# Fitting a nanobody to the pocket of an FKBP domain

A tryptophan, the only helix residue in a site otherwise built from strands and loops, lines the pocket of our target: the FKBP-type PPIase domain of FK506-binding protein 5 from Dictyostelium discoideum.

The target sequence is: GDRVSIKYAGWLENNQRVGSLFDSNLQSETPFRFVVGEGKVIKGWDLGVIGMRKSAKRILVIPSELAYGKKGHSTIPPNTNLIFDLEVTGSK

The starting nanobody (VHH) is: QVQLQESGGGLVQAGGSLRLSCTTSGFTDSIRILSWFRQAPGEEREFVGEISVLGDSPRYADSVKGRFTISRDNAKNTFYLQMNSLKTEDTAVYYCARLPGPAVLPRLENYDPWGQGTQVTVSS

Co-folded model of the target and the binder:
């Protein structure tokens, strides 16, 4: 239920290895904000940020079923696992 | 806040072309995915296509593949929708909208902000 502010980098996973970077807001002045558990983001993020405090960092390896599944999204192909490096920069 | 404004709509004969612009301002580095939607009278907003900031490849709805092209001009803070081979069923108000992160699910309620829309009318 907490609102979190996130700095992130995300990669496709290729054959259990880090693949292409598909997005990052590390160079942005504006962090991404969302409310945990509201289903606004992929399930892997809602689950993966549970318990993170301000300044916490995690690497999330998210199976496609908890990401964009068979449909994919934008530059993310169908059935593709994702790797995110996340930092919580604020929580309330 | 990021702001979006569409322009370039108008009346065009079937088979013709039109280029729409989505001019962005404010916190534009918060635009991670920029999407185009359209809404015909009495219908729900329909996905047309999108482009990510890293810009590998735009993605399009099946109904417009091969006819529409999305591009970006970072120097002008502007995204474009080039519409070729227009059909009467392409008549709609066209909107640009931001999805603020790659982890955000692409549901209509998750796009924020939206532009105010620009009317495209394709006559037979």

Residues are numbered sequentially along each chain, without an antibody numbering scheme. The tryptophan is target W45, and the nanobody reaches it with A103 of its CDR3 loop, while CDR1 and CDR2 meet the surrounding rim. All structures and effects described here are predictions from a structural model, and none has been checked by experiment. Each mutant is made from, and compared with, the best design so far, called the template.

## The rim and the far end of CDR3

The first mutant is E50S/V104Y. In CDR2, E50 lies against target S74 and hydrogen-bonds to its backbone. In CDR3, V104 rests on target F32 and bonds through its own backbone to target Y68. Together the mutations are expected to hurt. The mutant has no reliable predicted pose, so the cause could be serine's shorter reach, tyrosine's bulk, or both.

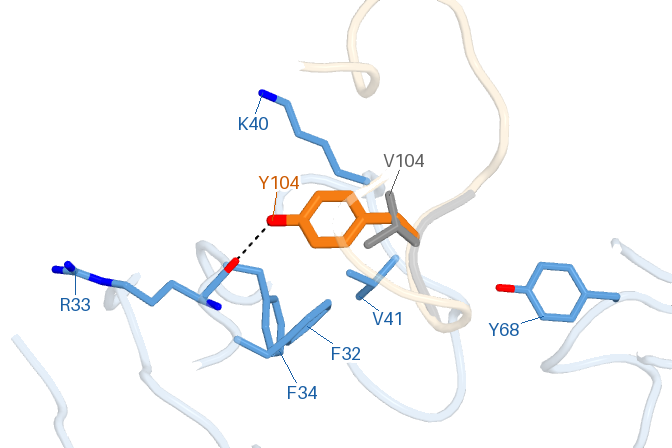
V104Y is shown with the old side chain in gray, the new one in orange, and target residues including F32, K40, V41 and Y68 in blue. Here and below, any dashes link polar atoms that lie close in one sampled model; the description keeps to bonds found in a majority of the models.

D29S alters a CDR1 aspartate that hydrogen-bonds to target S28 and T30 and to the backbone of target E29. This is expected to hurt badly, and the complex cannot be placed with confidence. A carboxylate can accept hydrogen bonds from several directions, a role that a short, neutral serine probably cannot fill.

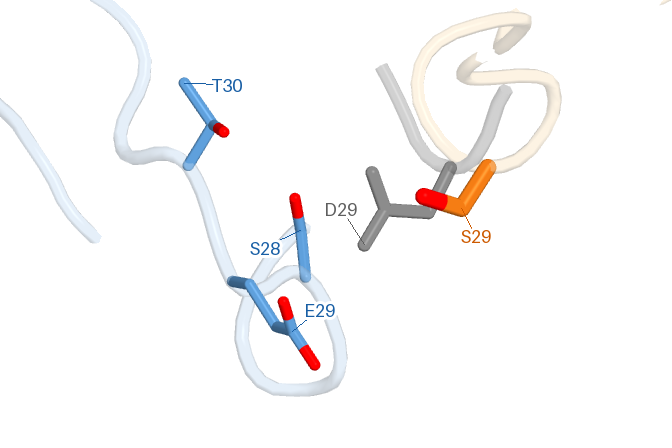
D29S is drawn beside target S28, E29 and T30.

N110R replaces a CDR3 asparagine that touches target K40 and hydrogen-bonds to its backbone. The mutation is expected to hurt severely. No dependable pose emerges, but a long, positively charged side chain is plausibly a poor neighbor for a lysine.

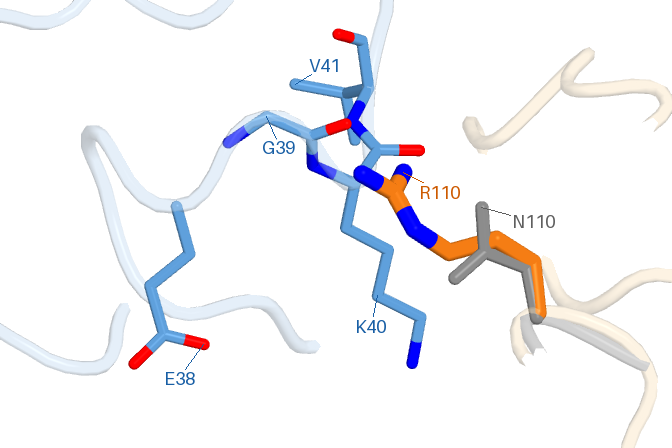
N110R is laid onto the template's pose, near target E38, G39, K40 and V41.

P106 of CDR3 leans on target H73, and the next mutant is P106L. It too is expected to hurt a great deal, and its contacts are uncertain. Leucine is also nonpolar, so the loss may lie in proline's compact shape or its restraint on the backbone.

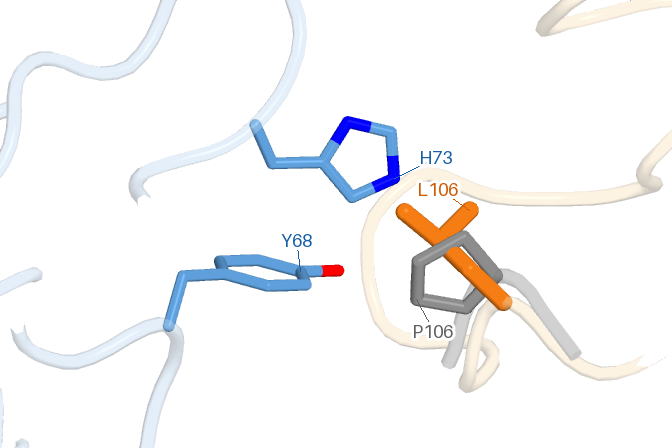
P106L appears with target Y68 and H73.

## The pocket wall and the serine on the rim

P102L changes another CDR3 proline, which contacts target Y8, F22 and D23 and makes a backbone hydrogen bond to target Y68. The mutation is expected to help, and this mutant becomes the template.

L102 gives up the contact with target Y8, keeps the others, and adds a backbone hydrogen bond to target D23. Proline lacks the amide hydrogen that other residues can donate, so the benefit may come from the backbone as much as from the side chain. It comes despite the loss of the hydrogen bond from binder D29 to target T30 and the salt bridge from binder R32 to target D23.

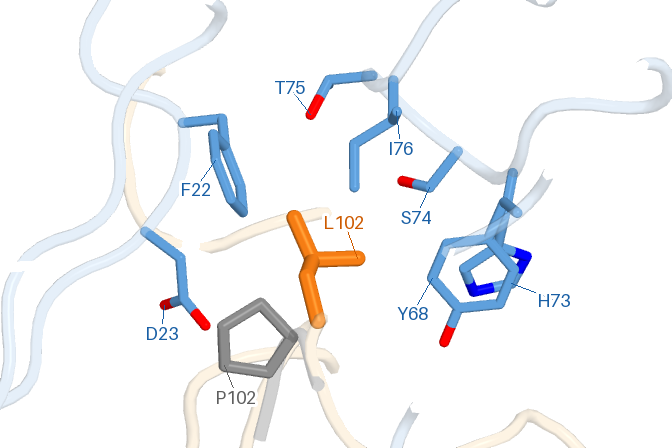
P102L is shown among target F22, D23, Y68 and the loop from H73 to I76.

R59G removes a CDR2 side chain that lies against target S74. It is expected to make little difference, so the template keeps R59. Glycine makes no lasting contact with the target, while binder R32 picks up one with target N25. The arginine seems to contribute little.

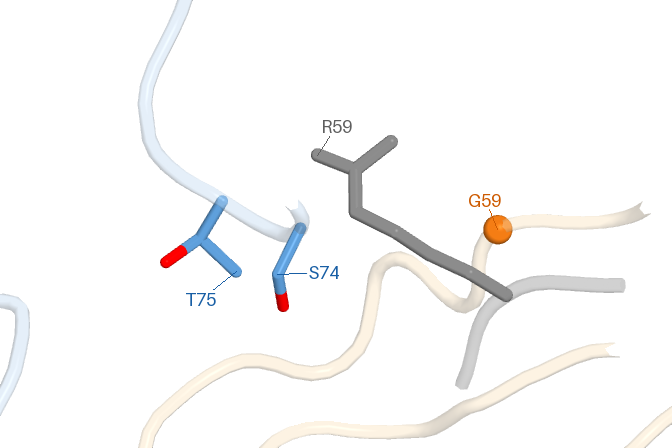
R59G is drawn next to target S74 and T75.

R59Q/G101S changes that same arginine along with a CDR3 glycine that only grazes target Y8 and D23. The pair is expected to help greatly, and both mutations enter the template.

Q59 still touches target S74. S101 hydrogen-bonds to target Y8 and nestles against both Y8 and target F32. In CDR1, D29 regains its bond to target T30 and R32 its salt bridge with target D23. A small hydroxyl filling a gap beside a tyrosine is an attractive explanation, but neither mutation is tested alone, so the credit stays with the pair.

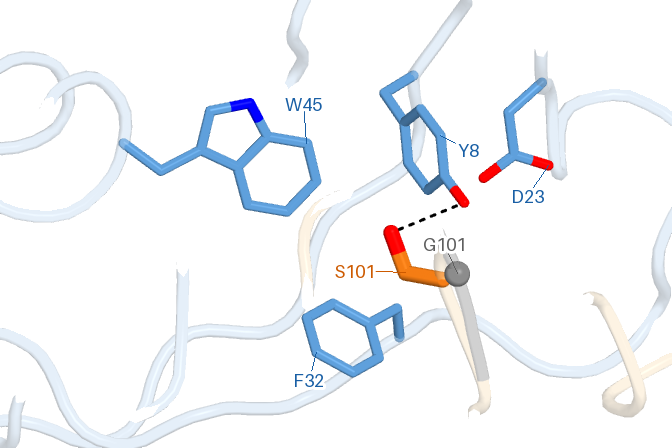
G101S is shown with target Y8, D23, F32 and W45.

Q59R/S101A restores the arginine beside target S74 and removes the hydroxyl that bonds to target Y8. This combination is expected to hurt badly, and it yields no trustworthy pose. The result fits a role for the serine's hydrogen bond, although the two positions again change together.

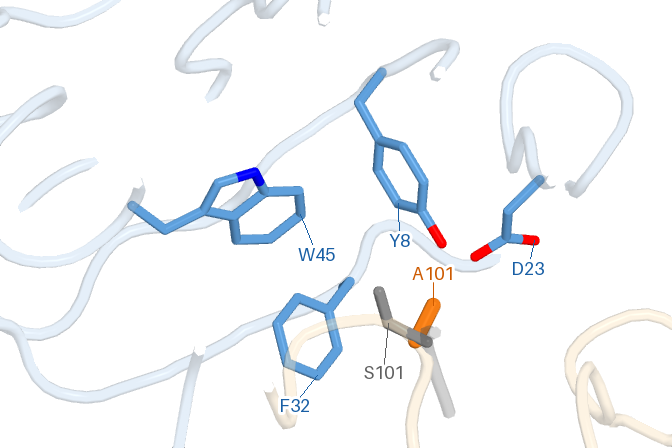
S101A is superimposed on the template's pose, among target Y8, D23, F32 and W45.

S101D changes only the serine that sits against target Y8 and F32. It is expected to hurt sharply. The new contacts cannot be read reliably, but aspartate would bring a negative charge close to target D23, in aromatic surroundings that probably offer it little water.

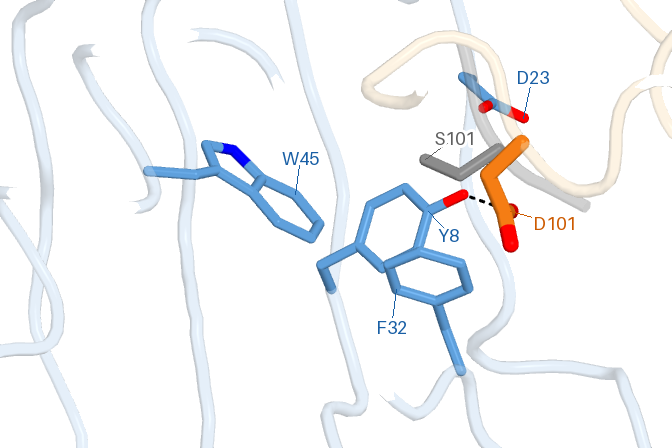
S101D appears beside target Y8, D23, F32 and W45.

L102Y puts an aromatic ring where leucine meets target F22 and D23. The swap is expected to hurt considerably and leaves the pose unresolved. Tyrosine has the same backbone donor as leucine, which points to its large, rigid side chain as the likely problem.

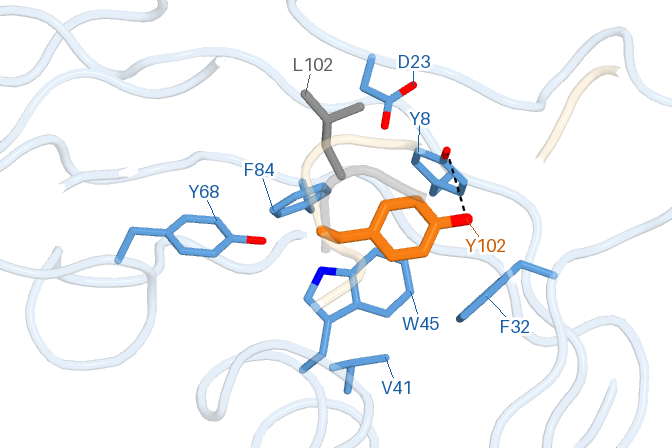
L102Y is drawn with target residues including Y8, D23, W45, Y68 and F84.

F27R/S101F combines a change in CDR1, where F27 just brushes target T30, with replacement of the serine bonded to target Y8. The mutations are expected to hurt severely, and no clear pose results. Phenylalanine would lose that hydrogen bond and might crowd the pocket, but F27R could also disturb the shape of CDR1.

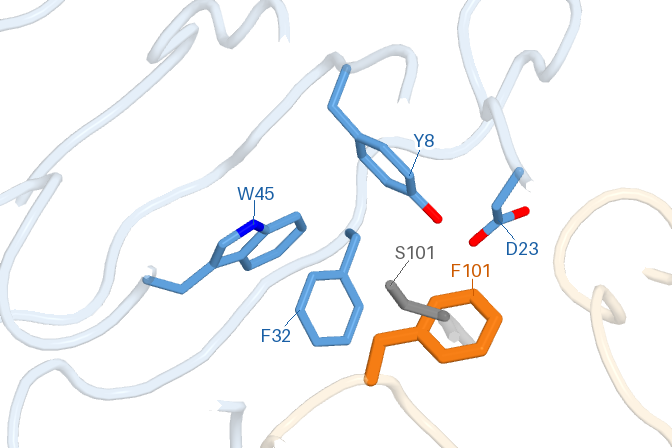
S101F is placed on the template's pose, with target Y8, D23, F32 and W45.

## The edges of the pocket

P100D replaces a CDR3 proline that rests on target F32. It is expected to be neutral, and the template keeps P100. Aspartate touches the same ring, which suggests that this position needs neither proline's rigidity nor a strictly nonpolar side chain.

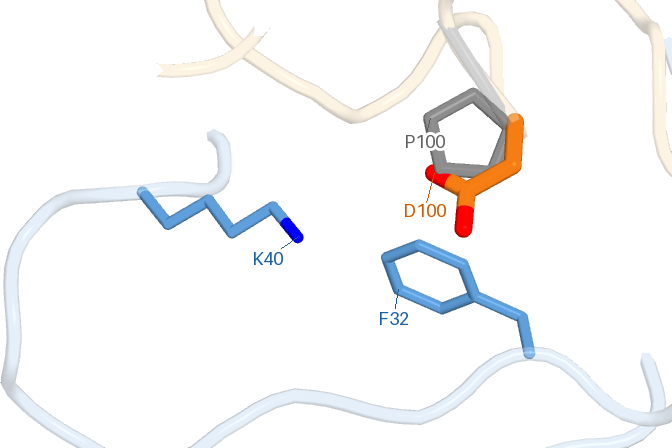
P100D is shown near target F32 and K40.

Q59L makes the CDR2 contact with target S74 nonpolar. The change is expected neither to help nor to hurt, so Q59 stays. Leucine maintains the contact, while binder D29 loses its bond to target T30 and binder S101 no longer presses against target Y8. Like R59G, this suggests that position 59 is tolerant.

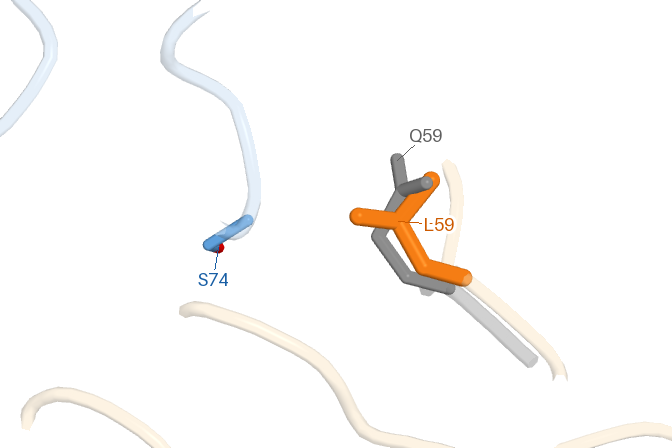
Q59L is drawn beside target S74.

## The hydrophobic lining and the neighboring rim

V104A trims the CDR3 valine that touches target F32 and bonds through its backbone to target Y68. The trimming is expected to hurt. Alanine keeps both interactions, so the contacts do not explain the result, though the branched valine may fill the space better.

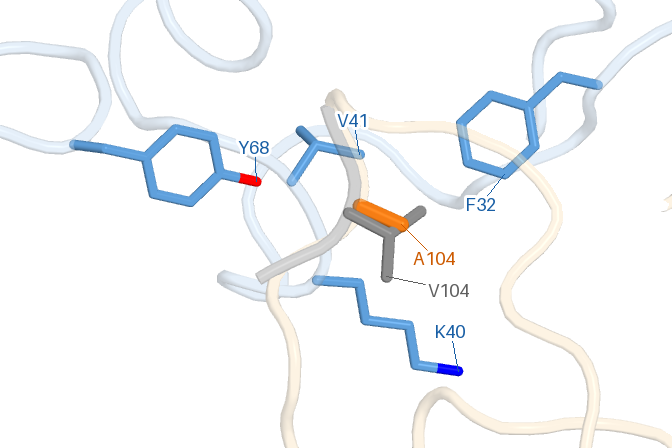
V104A appears with target F32, K40, V41 and Y68.

L105A shortens a CDR3 leucine that lies across target K40, V41, I42 and Y68 and pairs its backbone with that of target K40. This is expected to hurt greatly. The backbone bond survives, but the side-chain packing disappears, and binder A103 also loses its packing against target I42. A new hydrogen bond from binder Q59 to the backbone of target S74 does not compensate. Leucine appears to be a hydrophobic anchor that also helps seat the rest of the loop.

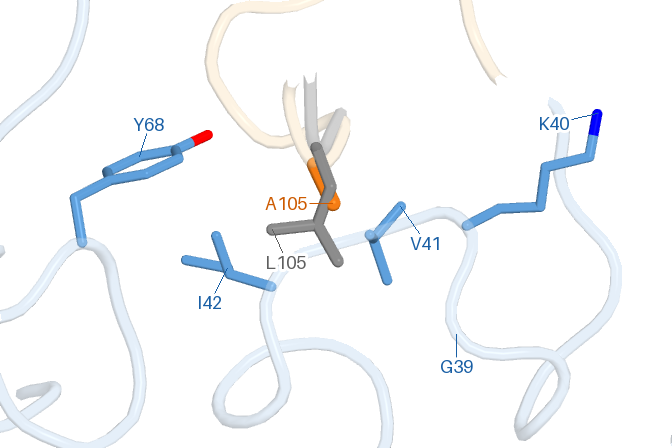
L105A is shown against target G39, K40, V41, I42 and Y68.

A103Y enlarges the alanine that touches target I42 and W45 and shares a backbone-to-backbone hydrogen bond with I42. The mutation is expected to hurt badly. There is no credible pose to inspect, but the ring probably needs more room than the pocket offers with the backbone held in place.

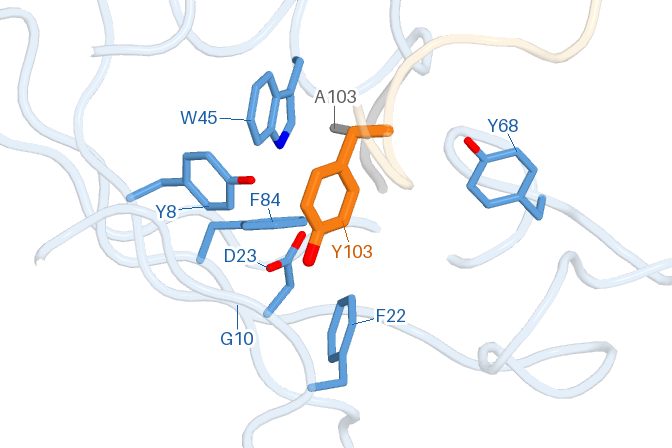
A103Y is drawn among target residues including Y8, F22, W45, Y68 and F84.

S52A removes a hydroxyl from CDR2, at a residue in only glancing contact with target F22, S74 and T75. It is expected to help, and it joins the template. A52 still only skims target S74 and T75, but binder Q59 gains a hydrogen bond to the backbone of S74. The benefit may therefore be indirect, with alanine letting CDR2 settle better against this target loop.

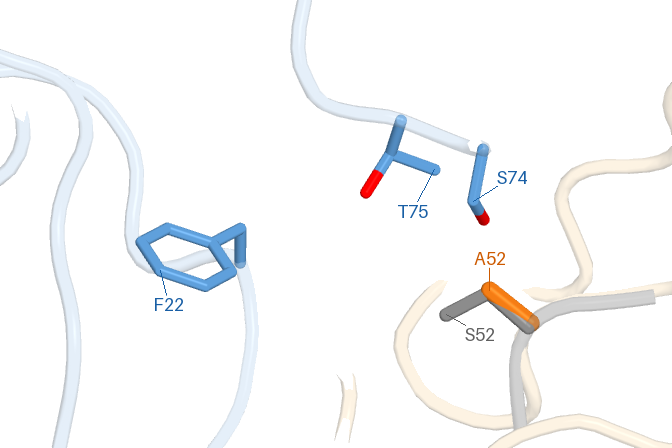
S52A appears next to target F22, S74 and T75.

A103V adds two methyl groups to the alanine facing target I42 and W45. The addition is expected to hurt severely, and the pose becomes uncertain. Since both valine and tyrosine fare poorly here, the likeliest reading is a tight limit on size.

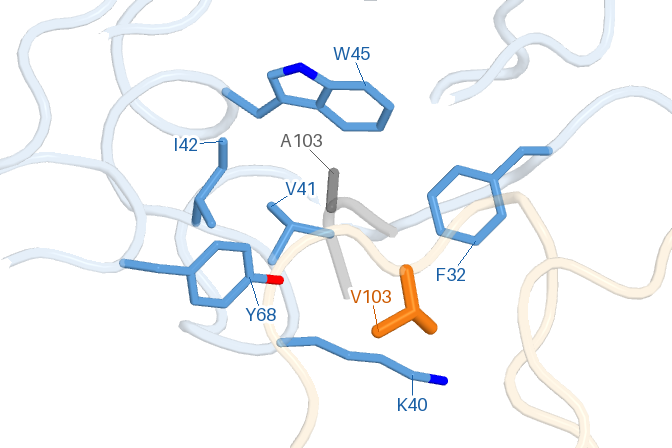
A103V is laid onto the template's pose, with target residues including F32, V41, I42, W45 and Y68.

## The interface as a whole

The best design carries S52A/R59Q/G101S/P102L, which together are expected to help greatly relative to the starting nanobody.

Its sequence is: QVQLQESGGGLVQAGGSLRLSCTTSGFTDSIRILSWFRQAPGEEREFVGEIAVLGDSPQYADSVKGRFTISRDNAKNTFYLQMNSLKTEDTAVYYCARLPSLAVLPRLENYDPWGQGTQVTVSS

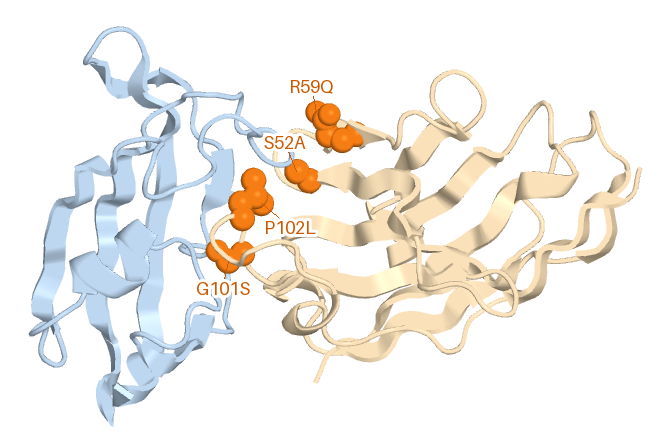
The whole final complex is shown with the target in pale blue, the binder in pale orange, and the side chains that differ from the start as orange spheres.

The predictions favor a binder whose CDR3 fits the pocket closely from position 101 to 105. They favor serine at 101, bonded to target Y8, and leucine at 102, whose backbone bonds to target D23 and Y68. Alanine suits 103 against target W45, valine suits 104 against target F32, and leucine at 105 covers target K40 to I42 and Y68. Much of the hydrogen bonding here uses the binder's backbone, so side chains probably need to fill their spaces without displacing it.

Around this core, the predictions favor keeping binder D29 for the polar target loop from S28 to T30, P106 beside target H73, and N110 beside target K40. In CDR2 they prefer alanine to serine at 52. There is more freedom at binder position 59, where glutamine and leucine do about equally well, and at 100, which accepts proline or aspartate. The changes to avoid are a negative charge at 101, a positive charge at 110, tyrosine at 102, anything larger than alanine at 103, leucine at 106, and shorter side chains at 29, 104 or 105.